Client: The site features an aspartate set among leucines on one of the target's helices. The target is a nucleotidyltransferase family protein from Actinomycetes, possibly a single domain, and the minibinder has 68 residues.

Target: MLQRAPALGVGDWWLTAGVLFQTAWNGLAGRPPGTGVRDADLFYWDADTSWDAEDAVIRRAADLFADVPVPVEVRNEARVHLWYADRFGTAAPAPFRDCRQAIDAFAAVCCAVGVTVADDGPRLYAPYGLDDLLGMVVRPNPHSPAPRGVYEAKAARWQAVWPELTVLPFDS

Starting binder: MVQTVEEELRGLSLATKRRWVAGGEDAARAFYSAVAAAMPGRSPEERERQLDRMLAVWRELRDEVERQ

How do they meet?

Consultant: All structures and binding outcomes here are computed, not measured. That aspartate, target Asp131, hydrogen-bonds with binder Ser13 and Thr16, while binder Leu12 rests against it and target Leu130 and Leu134. The binder's N-terminal loop pairs with the target strand at Leu124, and its third helix runs from target Gly27 to Phe65. Each candidate is compared with the baseline, the best design so far.

Client: How do V5I and Q50N change binding?

Consultant: They are predicted to erode it. Ile5, in the binder's first helix, gains packing on target Pro122 and Leu124, but the shorter Asn50 in the fourth helix only grazes Pro122, which Gln50 lay against. The binder's Val35 loses that proline too, which may offset the gain.

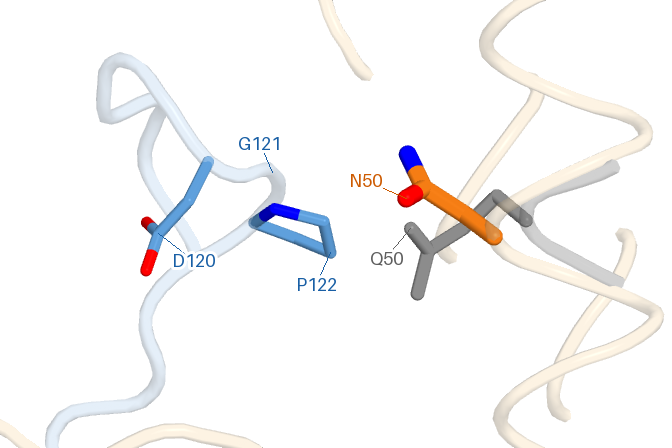
Q50N beside target Asp120, Gly121 and Pro122, with the old side chain gray, the new one orange and target residues blue. Only one of the repeated predictions is pictured each time, with dashes for its possible hydrogen bonds; some don't hold up in repeat predictions, and the text doesn't count them.

Client: Are M1Y, T4Y, E8M and W20F expected to increase affinity?

Consultant: No, a large decrease is expected. Both tyrosines settle against target Leu124, Met8 moves off it, and Phe20 lacks the tryptophan's contact with target Leu28. The binder shifts and its Gln3 loses the backbone hydrogen bond to Leu124, so the bulky rings may be disrupting the strand pairing.

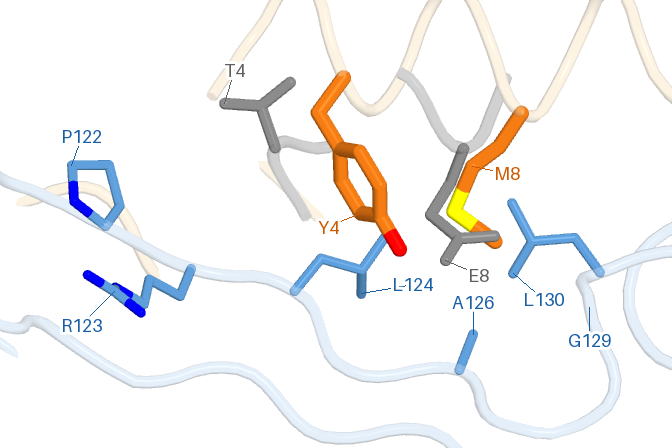
E8M and T4Y near target Arg123, Leu124 and Leu130.

Client: Is binding better after M1E, L12A, A38I and R53Q, or not?

Consultant: Not. It is predicted to be far worse, with no reliable placement of the binder. Alanine would leave a gap where Leu12 met target Leu130 and Leu134, and isoleucine could crowd Ala38's spot against target Leu15 and Val115. Binder positions 1 and 53 had little contact to lose.

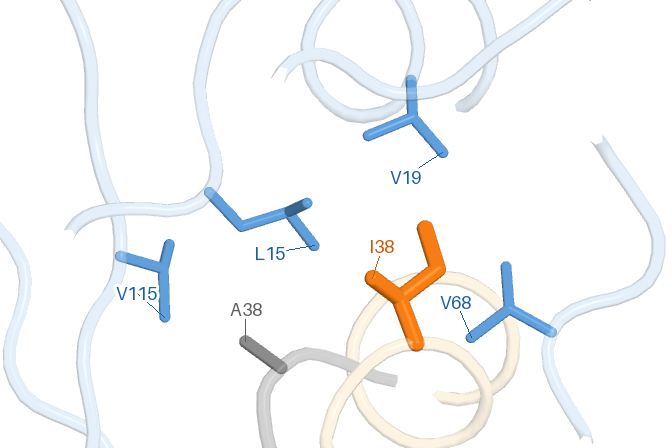
A38I, laid onto the earlier design's pose, near target Leu15, Val19 and Val115.

Client: Do L12E, A30G, A34D and R47H make the association less stable?

Consultant: Yes, much less stable in the prediction, and the docking is uncertain. Glu12 would put negative charge beside target Asp131, and Asp34 a charge where alanine met target Thr23. Gly30 may loosen the binder's third helix, while His47 is unlikely to keep arginine's salt bridge to target Asp67.

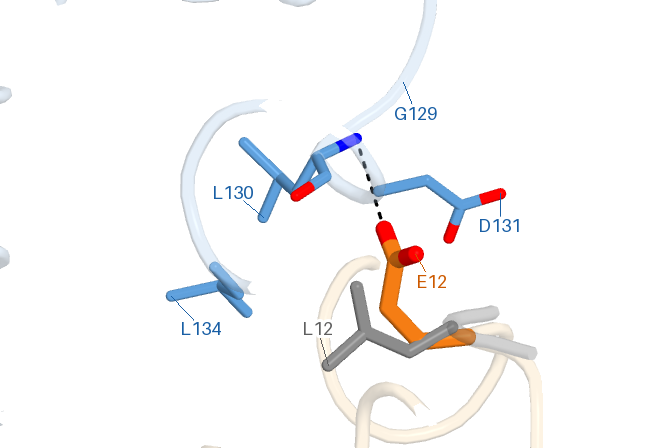
L12E near target Leu130, Asp131 and Leu134.

Client: For V2I with P40R, which way does binding move?

Consultant: Neither way, by the prediction. Binder Ile2 keeps target Trp14 and Arg123 and trades Tyr125 for Arg100. Arg40 gives up proline's packing on target Leu64 and Phe65, and binder Arg47 loses its salt bridge. The contacts don't explain why this costs nothing overall, and the baseline stands.

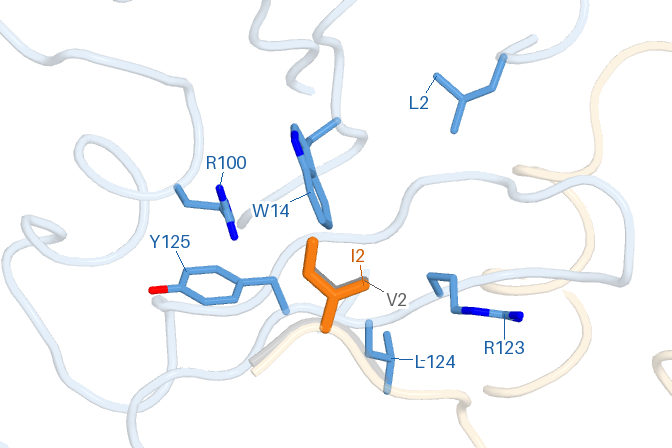
V2I near target Trp14, Arg100, Arg123 and Tyr125.

Client: What do R19K and Q50E do to binding?

Consultant: They boost predicted binding, and both enter the baseline. Lys19, in the binder's second helix, keeps the hydrogen bond to target Gly135's backbone but leaves Met136, while Glu50 only brushes target Pro122. Any benefit may be indirect, since binder Val5, Phe31 and Ala34 gain hydrophobic packing on target Pro122, Leu130 and Leu20 respectively, though other contacts lapse.

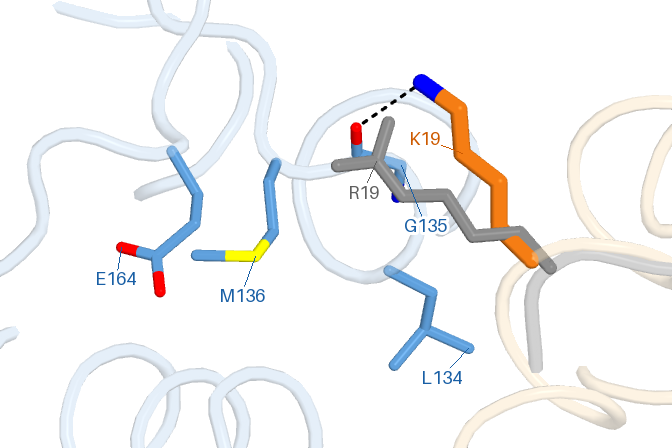
R19K near target Leu134, Gly135 and Met136.

Client: Should L12F and R47A raise affinity?

Consultant: No, a steep drop is expected, with no dependable binding position. Binder Arg47 has no lasting target contact in this baseline, so suspicion falls on Phe12. Its rigid ring may not fit where leucine nestles between target Leu130 and Leu134.

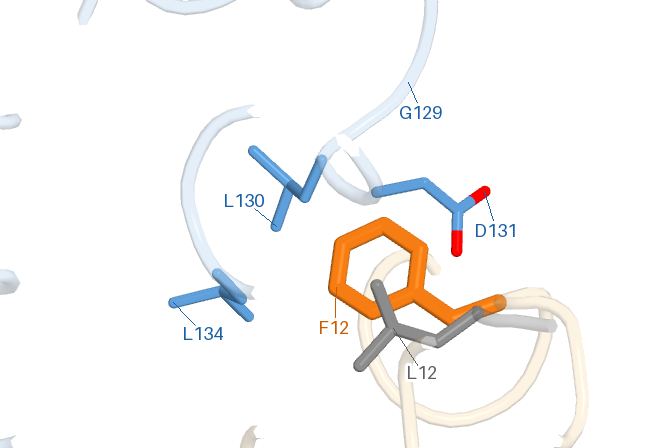
L12F, laid onto the earlier design's pose, near target Leu130, Asp131 and Leu134.

Client: Is binding any better with L9A and F31L?

Consultant: No, it is modelled as far worse, and the binder cannot be placed with confidence. Its Phe31 covered target Leu130 and Leu134, which its Leu9 lightly touched. Shrinking both probably underfills this hydrophobic patch and may weaken the binder's own core.

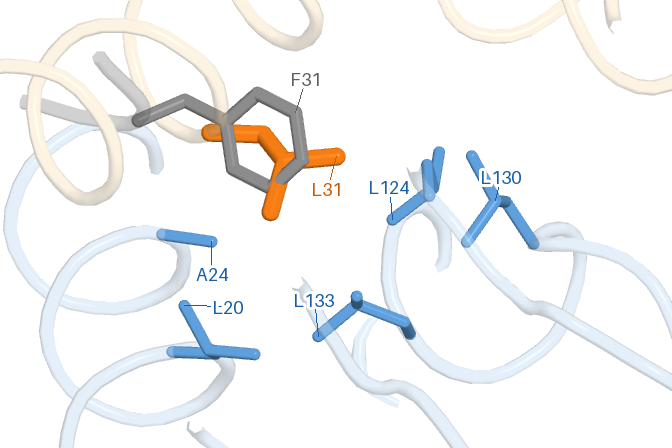
F31L near target Leu20, Leu124 and Leu130.

Client: Do V5I, L12K, G41L and R42E destabilize the association?

Consultant: Yes, severely in the prediction, which yields no trustworthy arrangement. Binder Val5 sat on target Pro122 and Leu124, while positions 41 and 42 were marginal. Lys12 might seem to suit target Asp131, but it would also bring charge against Leu130 and Leu134, a plausible cost among several changes.

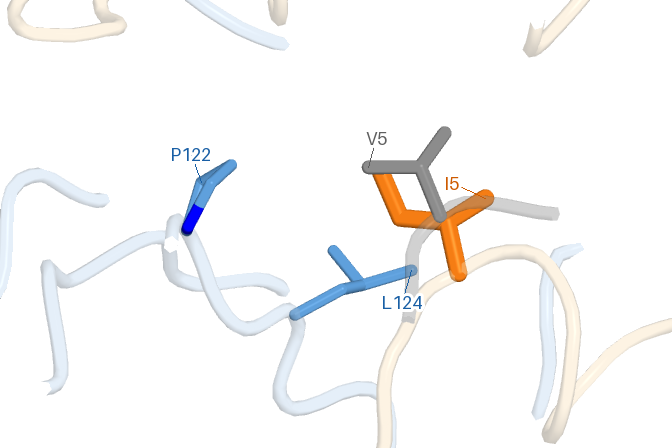
V5I near target Pro122 and Leu124.

Client: In which direction do Q3M and A37I take binding?

Consultant: Upward: predicted binding improves, and the baseline takes both. Binder Met3 keeps the backbone hydrogen bond to target Leu124. Ile37, on the third helix, packs against target Leu15 and Val68, which alanine scarcely reached. Filling that hydrophobic space is the likelier explanation, though neither mutation appears alone.

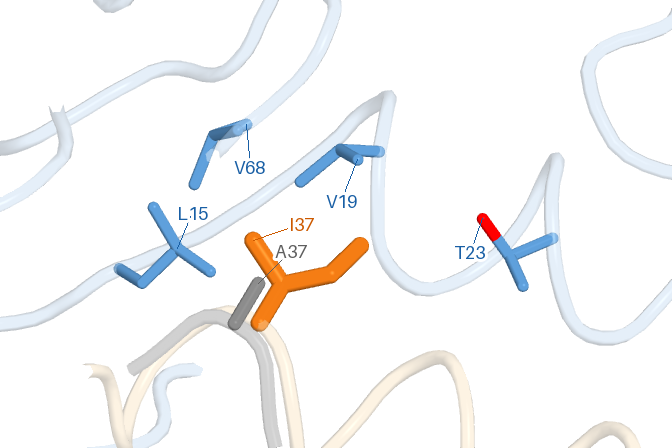
A37I near target Leu15, Val19 and Val68.

Client: How is binding affected by W20F and P40K?

Consultant: Predicted binding stays about as it is, so neither is kept. Binder Phe20 holds target Leu134 as tryptophan did. Lys40 keeps target Phe65, swaps Leu64 for Val68 and forms a salt bridge with Asp67, but binder Ile37 loses Val68. The gains and losses may cancel.

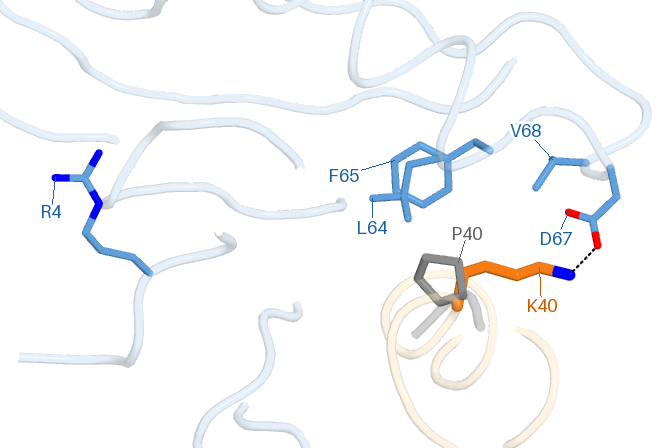
P40K near target Phe65, Asp67 and Val68.

Client: Is higher affinity expected from M1I and W20L?

Consultant: No, a decrease is expected. Binder Ile1 remains as peripheral as methionine, while Leu20 loses tryptophan's steady contact with target Leu134. Since phenylalanine keeps that contact, the position seems to need an aromatic ring's reach.

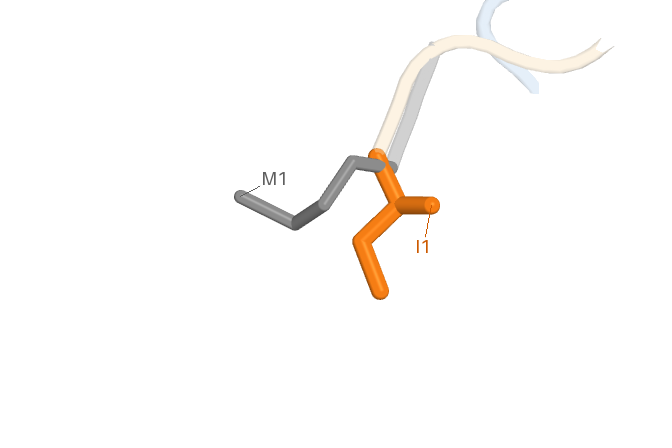
M1I, with no target residue close enough to be drawn.

Client: After M3I and P40L, is binding better or not?

Consultant: Not. The prediction is much worse. Binder Ile3 retains the backbone bond to target Leu124, but Leu40 abandons target Leu64 and Phe65 for Val68, which binder Ile37 loses. Arg40 also left those residues without an overall penalty, so the contacts don't fully explain the drop.

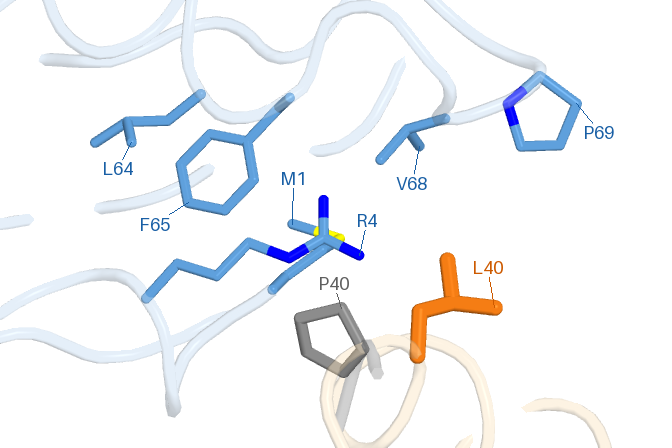
P40L near target Leu64, Phe65 and Val68.

Client: Is the complex less stable with L12M and A38S?

Consultant: Yes, it is computed to be far less stable. Binder Met12 keeps target Leu130 and Leu134 but loses Asp131. Ser38 adds target Trp13 to Leu15 and Val115, yet puts a hydroxyl in greasy surroundings. Binder Val5 and Phe31 also lose packing, and either mutation could be responsible.

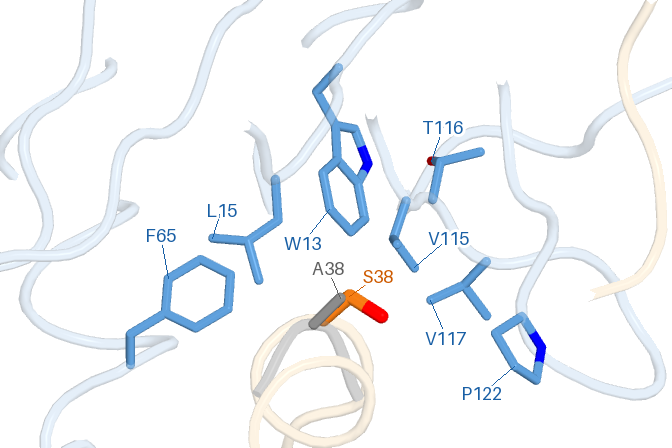
A38S near target Trp13, Leu15 and Val115.

Client: For the V5I and E8W variant, where does binding go?

Consultant: Downward: predicted binding deteriorates. Binder Ile5 makes the same contacts as valine. Trp8 keeps glutamate's partners, target Leu124 and Leu130, adds Ala126 and Gly129, and hydrogen-bonds to Leu124's backbone. However, binder Phe31 moves from Leu130 to target Ala24, so the large ring may displace useful packing.

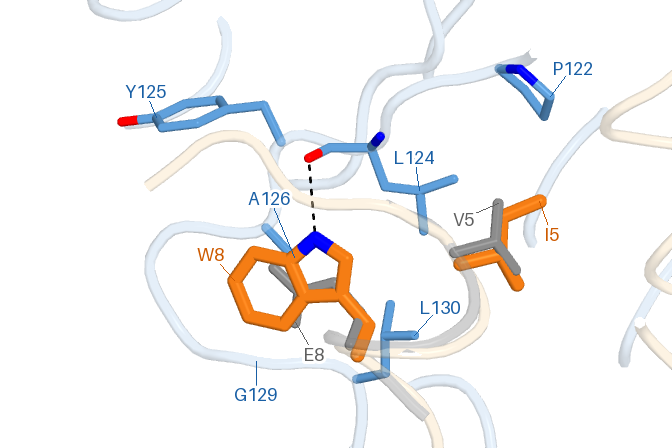
E8W and V5I near target Pro122, Leu124 and Leu130.

Client: How do M1S, P40K, G41A and R42M alter binding?

Consultant: They are predicted to strengthen it, and all join the baseline. Binder Ser1 stays peripheral. Lys40 keeps target Leu64 and Phe65, adds Val68 and forms a salt bridge with Asp67. Ala41 reaches target Trp13 and Val117, where glycine had no steady contact, and Met42 lies on target Val117, Gly121 and Pro122, where arginine only skimmed the surface. P40K brought no net gain alongside W20F, so this added hydrophobic packing may matter.

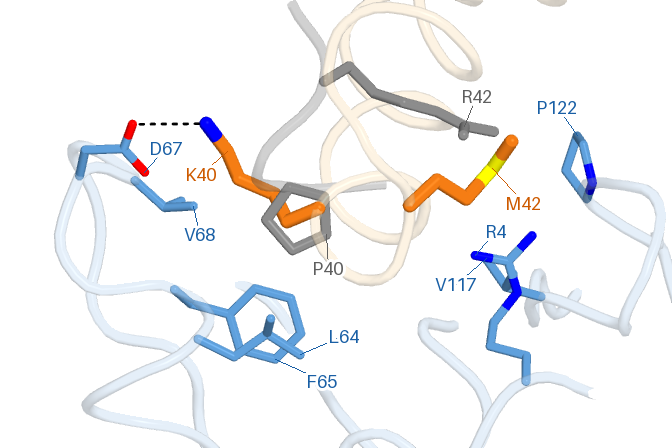
P40K and R42M near target Phe65, Asp67, Val117 and Pro122.

Client: Would you expect M3F and E50F to increase affinity?

Consultant: No, a large decrease is expected. Binder Phe3 keeps the backbone bond to target Leu124, and Phe50 touches target Pro122 as glutamate did. The rings gain no new partners, while binder Val5, Ala34 and Ile37 lose target Leu124, Leu20 and Leu15 respectively, suggesting that the bulk disturbs the fit.

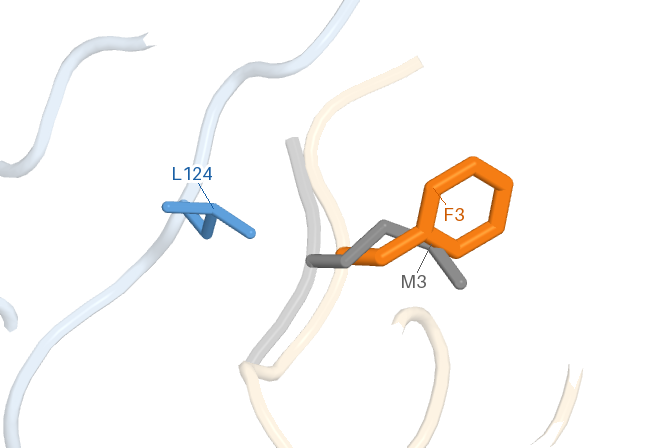
M3F beside target Leu124.

Client: Do S33K, A34F, I37S and M42D make binding better, or not?

Consultant: Not. They make predicted binding far worse. Binder Lys33 finds no stable partner, and Phe34 trades target Thr23 for Leu15 and Val19. Ser37 forms a backbone bond with target Gln3 but gives up Leu15, Phe65 and Val68, while Asp42 loses methionine's packing. Stripping those hydrophobic contacts probably contributes.

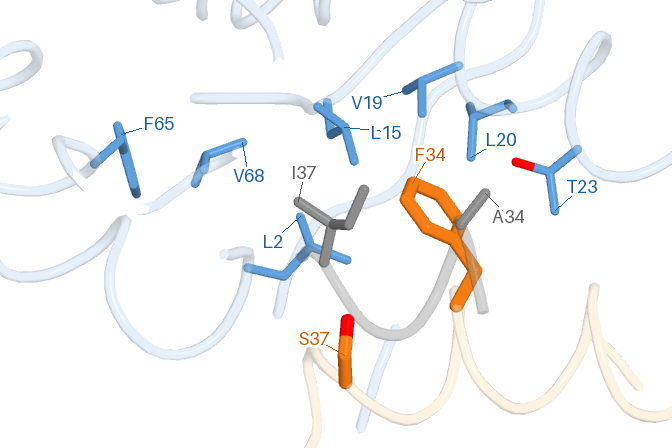
A34F and I37S near target Leu15, Val19, Phe65 and Val68.

Client: Which design is best overall?

Consultant: The one carrying M1S, Q3M, R19K, A37I, P40K, G41A, R42M and Q50E. It is predicted to bind far better than the start, with a confidently modelled interface.

Final binder: SVMTVEEELRGLSLATKRKWVAGGEDAARAFYSAVAIAMKAMSPEERERELDRMLAVWRELRDEVERQ

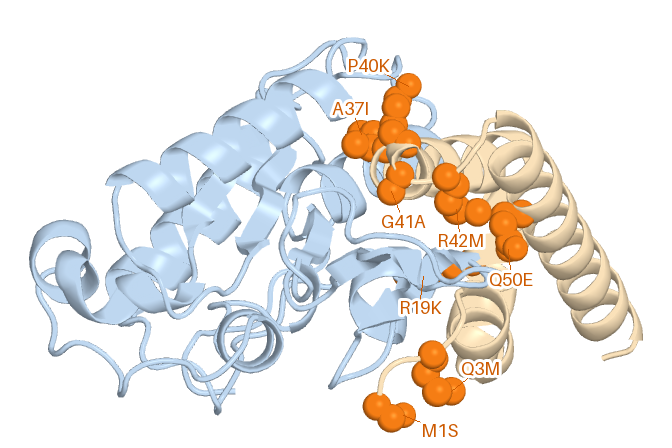
The whole final complex, with the target pale blue, the binder pale orange and side chains that differ from the start as orange spheres.

Client: What does this target want from a binder?

Consultant: The predictions favor leucine at binder position 12, against target Leu130 and Leu134, with Ser13 and Thr16 hydrogen-bonding to target Asp131. They favor backbone pairing between binder position 3 and target Leu124, and aromatic rings at binder positions 20 and 31.

Along the third helix and the following loop, they favor small alanines at binder positions 34, 38 and 41, with isoleucine at 37 and methionine at 42 covering the hydrophobic surface around target Leu15, Val68 and Val117. Lysine at binder position 40 can both pack and pair with target Asp67.

Because mutations come in groups, individual effects remain inferences. Still, the predictions argue against replacing binder Leu12, adding bulk at positions 4, 5 and 8, placing phenylalanine at 3 or 50, or putting polar side chains at 34, 37, 38 and 42.